# Editing a nanobody against a bacterial ribonuclease P protein

Target, the bacterial ribonuclease P protein component: MTGSRIPPDEARGGNCERLLPGERLRRRADYLRCYRTGRRRHGAFAILYFVPNQLGHPRIGITASRKVGKAVARQKLKRRIREIYRRWKDRGKLPALDLVIHLKPEARGADFQAFQAELLHLFSGLLHRRERAG

Starting nanobody (numbered sequentially, as is the target): QVKLQESGGGLVQPGGSLRLSCASSVPIFSHYGFGWYRQAPGKQRELVAGITSDGSTNYADSVKGRFTISRDDAKNTVFLQMNSLTTEDTAVYYCNAFRYGGGTPYDYWGQGTQVTVSS

Here is the predicted structure of the unmutated complex.
């Protein structure tokens, strides 16, 4: 496996906390494309960077400012975010985009319920209401 | 021009209630999700309540059971009913409309309305 291109902050969860392989951004170049060419939505605890892809399905990646905490704390937060995303009831309605969830320093010590509420709100704003073809 | 206009803020006693309104001229109102955010002096802006285009809601833990977000698509208006107010609810409250459609994100903010809770 030559997959050393996986971003350094990616957590390894057990069992049911992992996203399916096709749902994860793995390559650094894909993260950079989101940062450089993607659109943004700012929250108090996170910034979402997103850009359409050609895969027919969404992918997510998670990064964190080093100011969020030490590596273990950042890994724990990333695992919790994957769980929030995986359990989000409208996940299947997300359009085919690459989405980077970037944790801001304010996520350090944030109340988890407030953080979760904001993340779900931010995700829900990306749901695509399809217009009917004429 | 797209406009979000908040109203209903003001001065209220602890334990009182206020209803905020956000009148919106966004095109195709039913396609937008909305959020109420607040920012108290010296604090980070925080989400208070959100509502999706299909009506699903979510709340910050600090306001659950006291605040209710709702939408009236016929009137292009979003509401925040705030009950059992405390001094910790004092803040400027902002309405946000967001839609991602056709590859273009639409993200609009109102000017904010002041809510002050004091005796």
């Amino acid at each position: 496996m030559t997959g050393s291109r996986i971003p350094p902050d990616e957590a390894r969860g057990g069992n049911c906390e992992r996203l399916l392989p096709g749902e994860r951004l793995r390559r650094r170049a894909d993260y950079l494309r989101c940062y450089r060419t993607g659109r943004r939505r700012h929250g108090a605890f996170a910034i979402l960077y997103f850009v359409p892809n050609q895969l027919g399905h969404p992918r997510i990646g998670i990064t964190a400012s080093r100011k969020v905490g030490k590596a273990v704390a950042r890994q724990k937060l990333k695992r919790r975010i994957r769980e929030i995303y995986r359990r989000w009831k409208d996940r299947g309605k997300l359009p085919a985009l690459d989405l980077v969830i970037h944790l801001k320093p304010e996520a350090r010590g944030a109340d988890f319920q407030a953080f979760q509420a904001e993340l779900l709100h931010l995700f829900s704003g990306l749901l695509h209401r399809r217009e009917r073809a004429g | 021009q797209v406009k979000l206009q908040e109203s209903g803020g003001g001065l209220v006693q602890p334990g009182g209630s206020l209803r905020l309104s956000c009148a919106s001229s966004v095109p195709i109102f039913s396609h937008y999700g909305f959020g109420w955010y607040r920012q108290a002096p010296g604090k980070q802006r925080e989400l208070v309540a959100g509502i999706t285009s299909d009506g699903s809601t979510n709340y910050a833990d600090s306001v659950k059971g006291r605040f209710t977000i709702s939408r009236d698509d016929a009137k292009n208006t979003v509401f925040l009913q705030m009950n059992s107010l405390t001094t910790e609810d004092t803040a400027v409250y902002y309405c946000n409309a967001f839609r991602y459609g056709g590859g273009t994100p639409y993200d609009y903010w109102g000017q904010g309305t002041q809510v002050t809770v004091s005796s």

All structures and binding outcomes here were computed, and none was checked by experiment.

## Step 1: I51->A and S56->R

These CDR2 edits trimmed a hydrophobic side chain and added a positive charge. The starting design had no reliable placement on the target, so neither old residue had known contacts. Incorporating the pair was predicted to reduce affinity. The variant's placement was also uncertain, leaving the loss unexplained, and the start remained the running best.

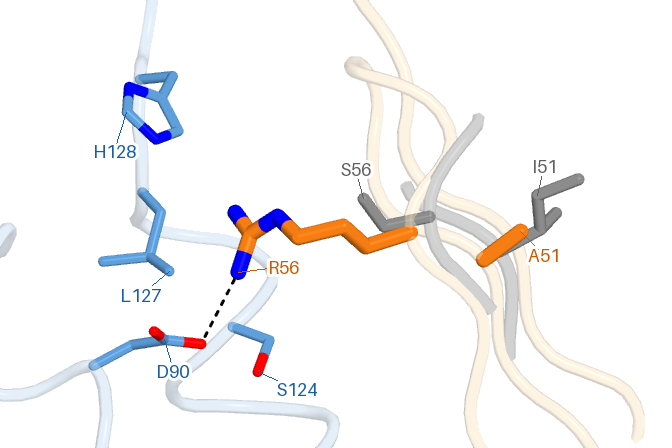
I51->A and S56->R near target D90, S124, L127 and H128, with the old binder laid onto the new pose (old side chains gray, new ones orange, target residues blue). Dashes in these pictures mark polar contacts in a single prediction; a bond that most other predictions lack is treated as absent in the text.

## Step 2: H31->L and S53->R

H31 in CDR1 became aliphatic and S53 in CDR2 became cationic, and neither had an assignable partner beforehand. The pair was likely a setback for predicted binding and was dropped. No dependable pose emerged. Added positive charge may suit this arginine-rich target poorly, but no contacts supported that inference.

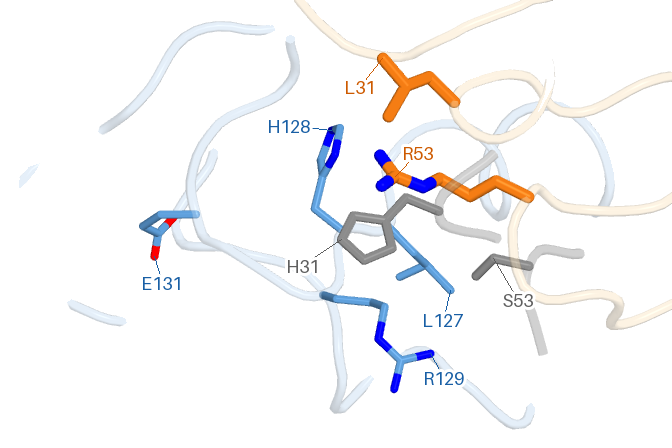
H31->L and S53->R with target L127, H128, R129 and E131.

## Step 3: F98->W and Y100->T

Two CDR3 aromatics, still without defined contacts, were changed, one to a larger ring and one to a small polar side chain. After these edits, the predicted affinity was lower, and they were discarded. The binding mode stayed unresolved and offered no explanation.

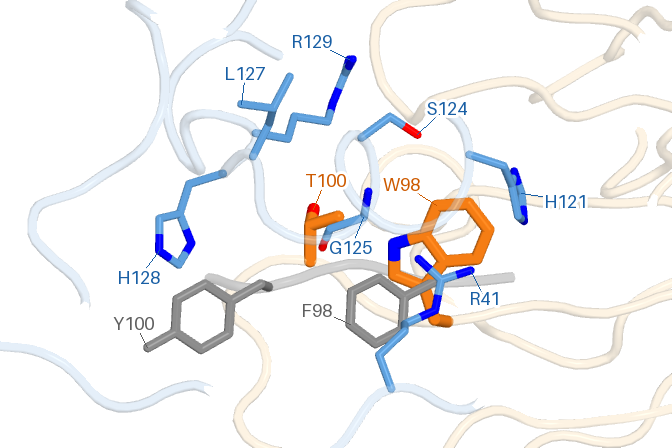
F98->W and Y100->T with target R41, H121, S124, G125 and L127 to R129.

## Step 4: S30->Y and R99->K

S30 in CDR1 gained a ring, while R99 in CDR3 exchanged one basic group for another. What either had touched was unknown. Applied to the running best, the edits disfavored binding in the prediction. Again there was no trustworthy interface to interpret, and the start was retained.

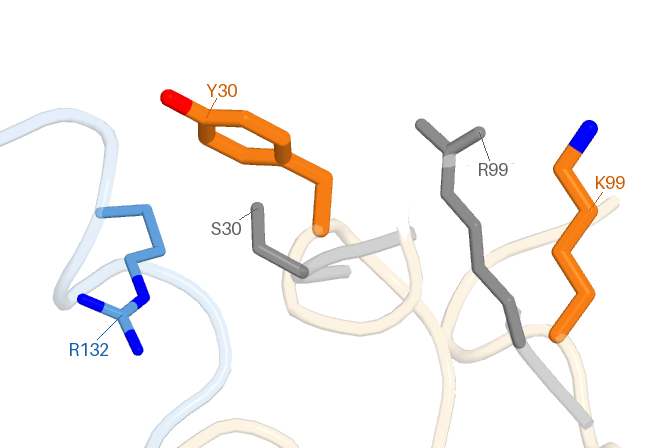
S30->Y and R99->K with target R132, the old binder laid onto the new pose.

## Step 5: G33->S and S53->I

G33 in CDR1 gained a hydroxyl side chain and S53 in CDR2 became branched and hydrophobic. Neither had established contacts. There was reason to expect that the pair made binding much stronger, and it became the running best.

The nanobody now had a defined pose. Its I53 lay against target loop residues H128 and R129, and its S33 grazed G125 on a target helix. Isoleucine plausibly covered the histidine ring and the arginine's hydrocarbon stem, while serine may have steadied CDR1. Their contributions could not be separated.

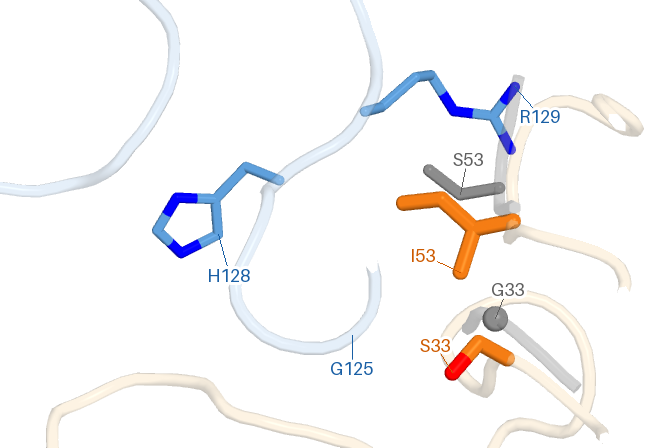
G33->S and S53->I with target G125, H128 and R129.

## Step 6: Y59->L and N96->Y

In CDR2, Y59 had brushed target A117, and in CDR3, N96 had hydrogen-bonded to R41 on a target strand. With leucine and tyrosine in their places, predicted affinity was severely compromised, and the edits were rejected. The defined pose disappeared. Tyrosine may have been too large for the asparagine's polar site, though Y59->L could also have mattered.

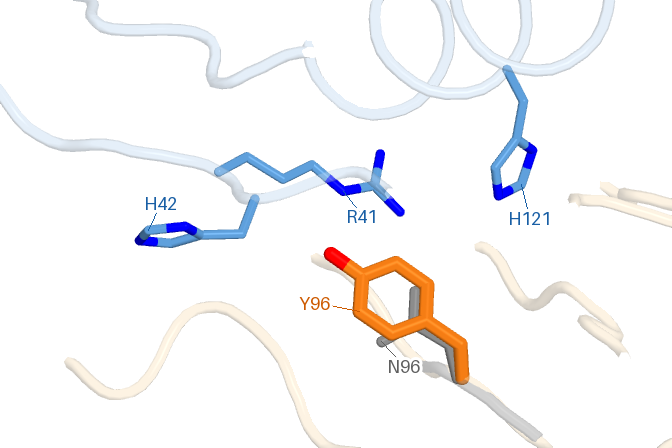
N96->Y with target R41, H42 and H121, the variant laid onto the earlier design's pose.

## Step 7: G35->L and P105->N

G35 in CDR1 had made slight contact with target H121, and P105 in CDR3 had rested on target strand residues R39 and F50. Incorporating leucine and asparagine was predicted to cut affinity sharply, so the running best stood. The variant could not be placed reliably. A leucine where there had been no side chain might have crowded the target helix, and asparagine might have fitted the strand poorly.

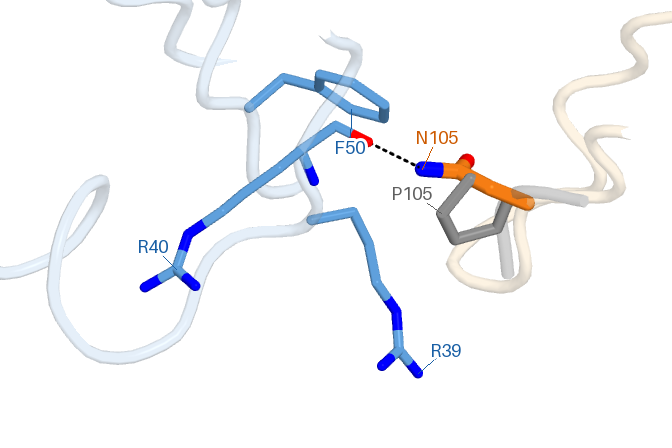
P105->N with target R39, R40 and F50.

## Step 8: S30->R and D107->L

The binder's S30 had just reached target R129, and D107 in CDR3 had just reached target R41. The edits were likely a major setback for predicted binding and were not kept. The pose became uncertain. Adding a positive charge and removing a negative one, each beside a target arginine, probably worsened the electrostatic match.

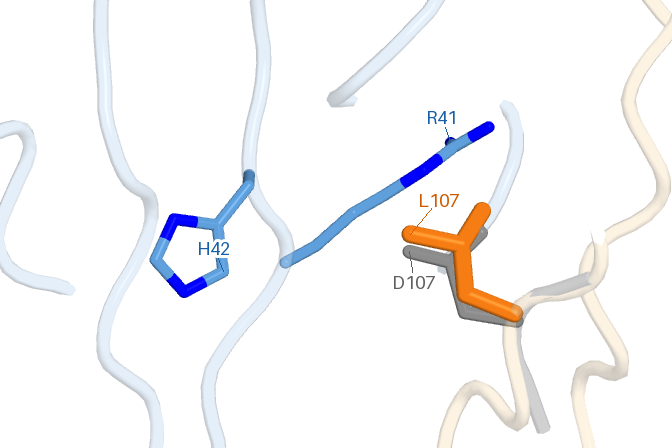
D107->L with target R41 and H42, the variant laid onto the earlier design's pose.

## Step 9: S30->N and P105->S

Both positions received small, neutral, polar side chains. The binder's S30 had skimmed target R129, and its P105 had lain against target R39 and F50. After the edits, the predicted affinity was higher, and this became the running best.

N30 and S105 kept the same partners. Elsewhere, framework Y37 gained contact with target H121, and T104 in CDR3 formed a hydrogen bond to target R39. Releasing the proline's backbone constraint may have let CDR3 settle, but asparagine would have released it too in step 7, so serine's smaller size or the accompanying edits presumably mattered.

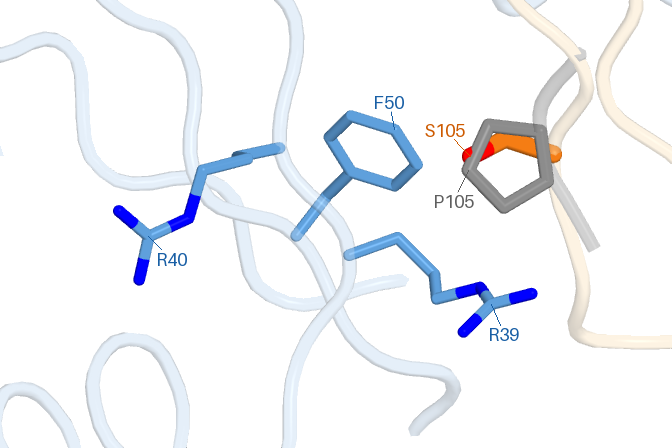
P105->S with target R39, R40 and F50.

## Step 10: D54->W and T104->Q

D54 in CDR2 had no persistent target partner, whereas T104 in CDR3 held the hydrogen bond to target R39. Applied to the running best, these larger side chains strongly disfavored predicted binding and were dropped. No reliable pose remained. Tryptophan removed an acid facing a basic target, and glutamine may have overshot the threonine's bonding distance.

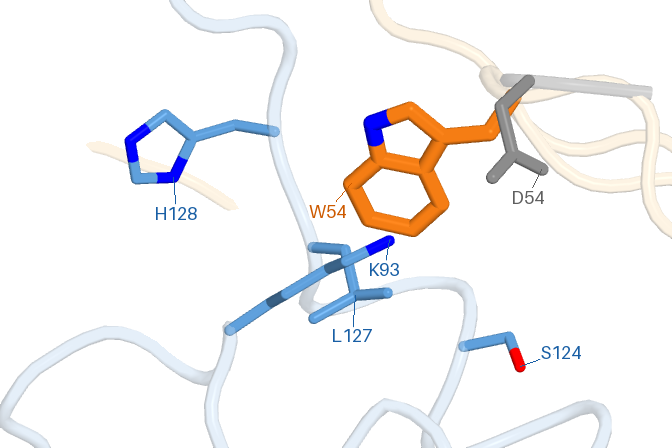
D54->W with target K93, S124, L127 and H128, the variant laid onto the earlier design's pose.

## Step 11: F98->L and G101->D

In CDR3, F98 had sat against target R41, G125 and L126, while G101 had no lasting contact. There was reason to expect that leucine and aspartate made binding stronger, and the variant became the running best.

L98 kept target R41 and G125, left L126, and reached H121 and L122. The binder's S33 now nestled against target S124, hydrogen-bonding to its side chain and backbone, although the N96 bond to target R41 and the T104 bond to target R39 were lost. The smaller leucine probably let the helix sit closer. D101 found no steady partner, so any benefit from it was indirect.

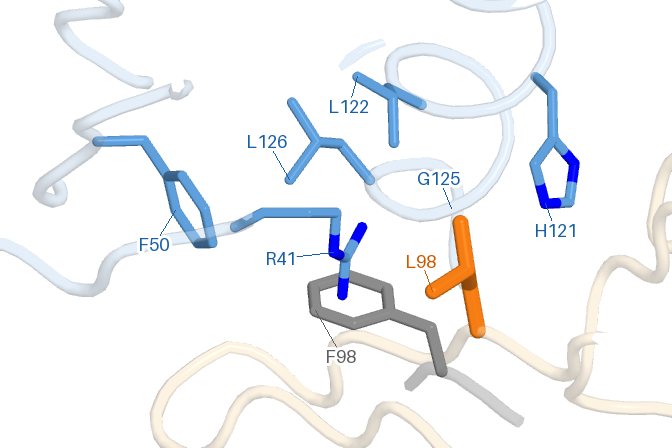
F98->L with target R41, F50, H121, L122, G125 and L126.

## Step 12: H31->F and L98->F

H31 in CDR1 had leaned on target R129, and L98 in CDR3 had contacted target R41, H121, L122 and G125. With phenylalanine at both, predicted affinity was badly compromised, and the running best was unchanged.

F31 still met target R129, while F98 returned to target R41, G125 and L126. The binder's N96 regained its bond to target R41, but S33 lost its hold on target S124. This reversal of step 11 suggested that a ring at 98 kept the helix away from S33, though F31 may have added to the cost.

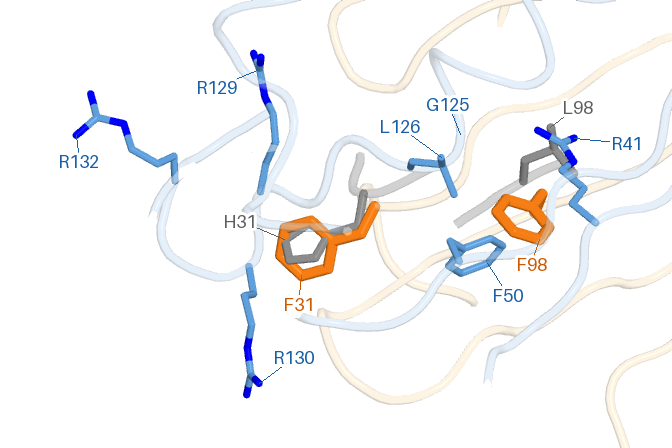
H31->F and L98->F with target R41, F50, G125, L126, R129, R130 and R132.

## Step 13: R99->N and Y106->R

In CDR3, R99 had a backbone-mediated hydrogen bond with target R41, which Y106 touched only lightly. Incorporating asparagine and arginine was predicted to reduce affinity, and the pair was set aside.

N99 preserved that bond and R106 made a similar one, but the binder's I53 lost its backbone-mediated bond to target R129. An arginine near target R41 may have shifted the pose, although the contacts did not clearly explain the distant loss.

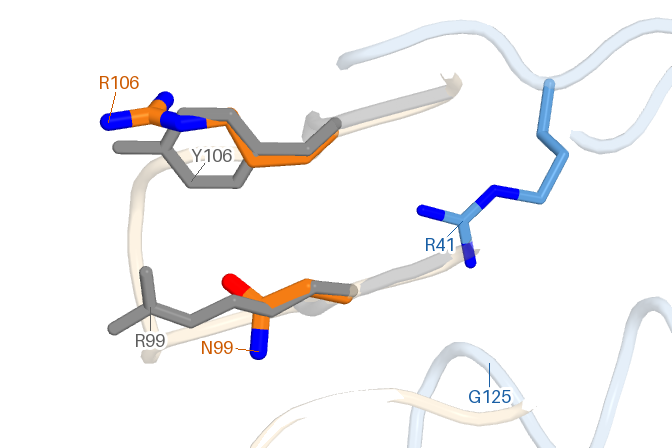
R99->N and Y106->R with target R41 and G125.

## Step 14: G35->L and D54->S

The binder's G35 lay at the edge of target H121, and in the running best its D54 now formed salt bridges with target K93 and R129. The edits were likely a large setback for predicted binding and were rejected. The pose was no longer dependable. Serine could not replace the charge pairing, and leucine at 35, also present in step 7, may have obstructed the helix.

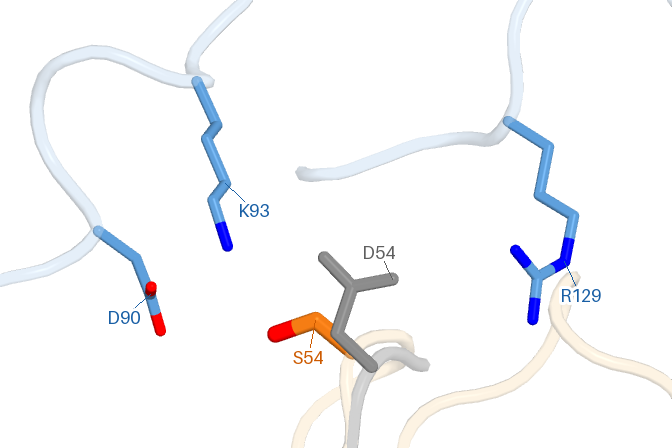
D54->S with target D90, K93 and R129, the variant laid onto the earlier design's pose.

## Step 15: G35->S and N58->S

Serine replaced both G35, which had grazed target H121, and N58 in CDR2, which had rested on target L120. After these edits, the predicted affinity was far lower, and neither was kept. The placement became unreliable. Even a small side chain at 35 may have been too much, though the shorter residue at 58 could also have weakened contact with the helix.

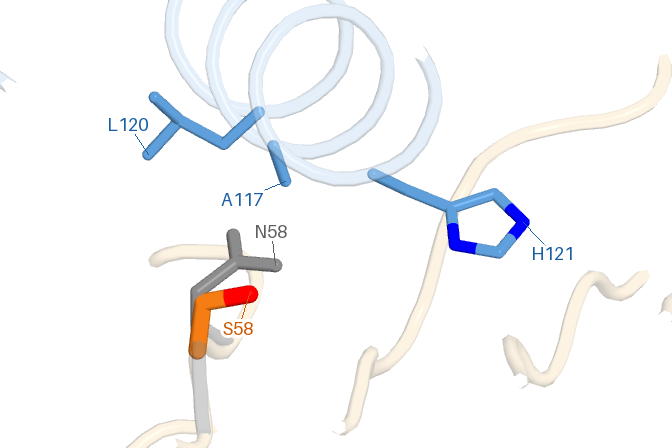
N58->S with target A117, L120 and H121, the variant laid onto the earlier design's pose.

## Step 16: S33->L and I53->L

The binder's S33 had hydrogen-bonded to target S124, and its I53 had covered target L127, H128 and R129. Applied to the running best, the two leucines heavily disfavored predicted binding and were discarded. No credible pose survived. Leucine at 33 added bulk and removed the hydroxyl, which seemed the likelier cause, but different branching at 53 could not be excluded.

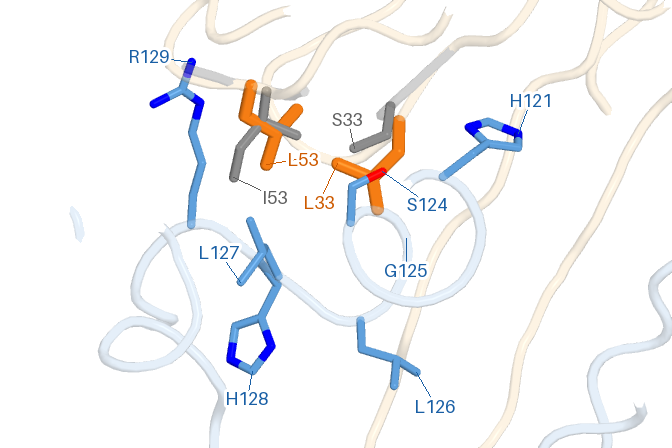
S33->L and I53->L with target H121 and S124 to R129, the variant laid onto the earlier design's pose.

## Step 17: N58->K and L98->F

The binder's N58 had lain against target L120, and its L98 against target R41, H121, L122 and G125. There was reason to expect that lysine and phenylalanine made binding much weaker, so the running best stood.

K58 still touched target L120, and F98 again traded target H121 and L122 for L126. The binder's S33 lost its hydrogen bonds to target S124, and H31 lost contact with target R129. Seeing the S33 bonds vanish here and in step 12 implicated the shared F98, though lysine's charge may have contributed.

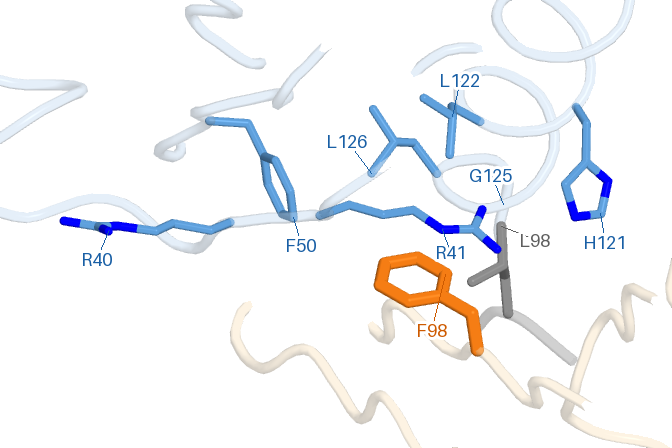
L98->F with target R40, R41, F50, H121, L122, G125 and L126.

## What this target wants from a binder

The best design overall came from step 11 and carried S30->N, G33->S, S53->I, F98->L, G101->D and P105->S. Its modelled interface was well defined, and its predicted binding was far better than the start's.

Final sequence: QVKLQESGGGLVQPGGSLRLSCASSVPIFNHYSFGWYRQAPGKQRELVAGITIDGSTNYADSVKGRFTISRDDAKNTVFLQMNSLTTEDTAVYYCNALRYDGGTSYDYWGQGTQVTVSS

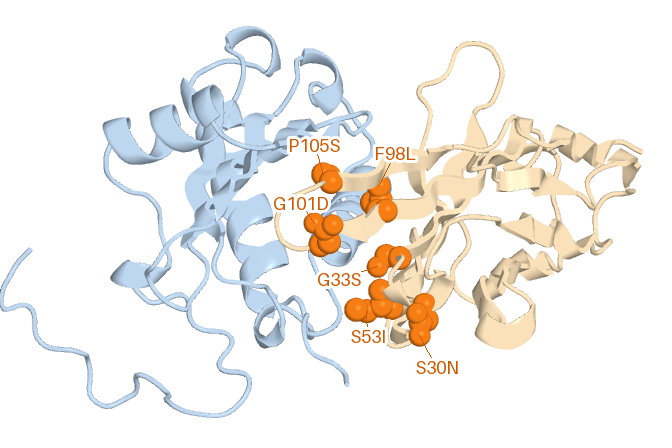
The final complex, with the target pale blue, the binder pale orange and side chains differing from the start as orange spheres.

Along the target helix, the predictions favored a close fit: a small hydroxyl at binder position 33 for target S124, glycine at 35, and leucine rather than phenylalanine at 98 against target H121 and L122. The binder's N96 hydrogen-bonded to target H121, N58 met target L120, and framework Y37 and L47 covered target E118 and H121.

At the following target loop, they favored hydrophobic I53 against L127 to R129, and acidic D54 paired with target K93 and R129. The binder's N30 and H31 also engaged that arginine.

On the target strands, they favored a compact S105 beside R39, R41 and F50, with backbone-mediated bonds from binder positions 99 and 103 to the two arginines. The binder's aromatic Y100 lay against target F50, P95, L97 and L126.

The predictions disfavored bulk at binder positions 33, 35 and 96, rings at 98, new positive charges, and loss of the acids at 54 and 107. Because every edit came paired with another, these position-by-position preferences remained inferences.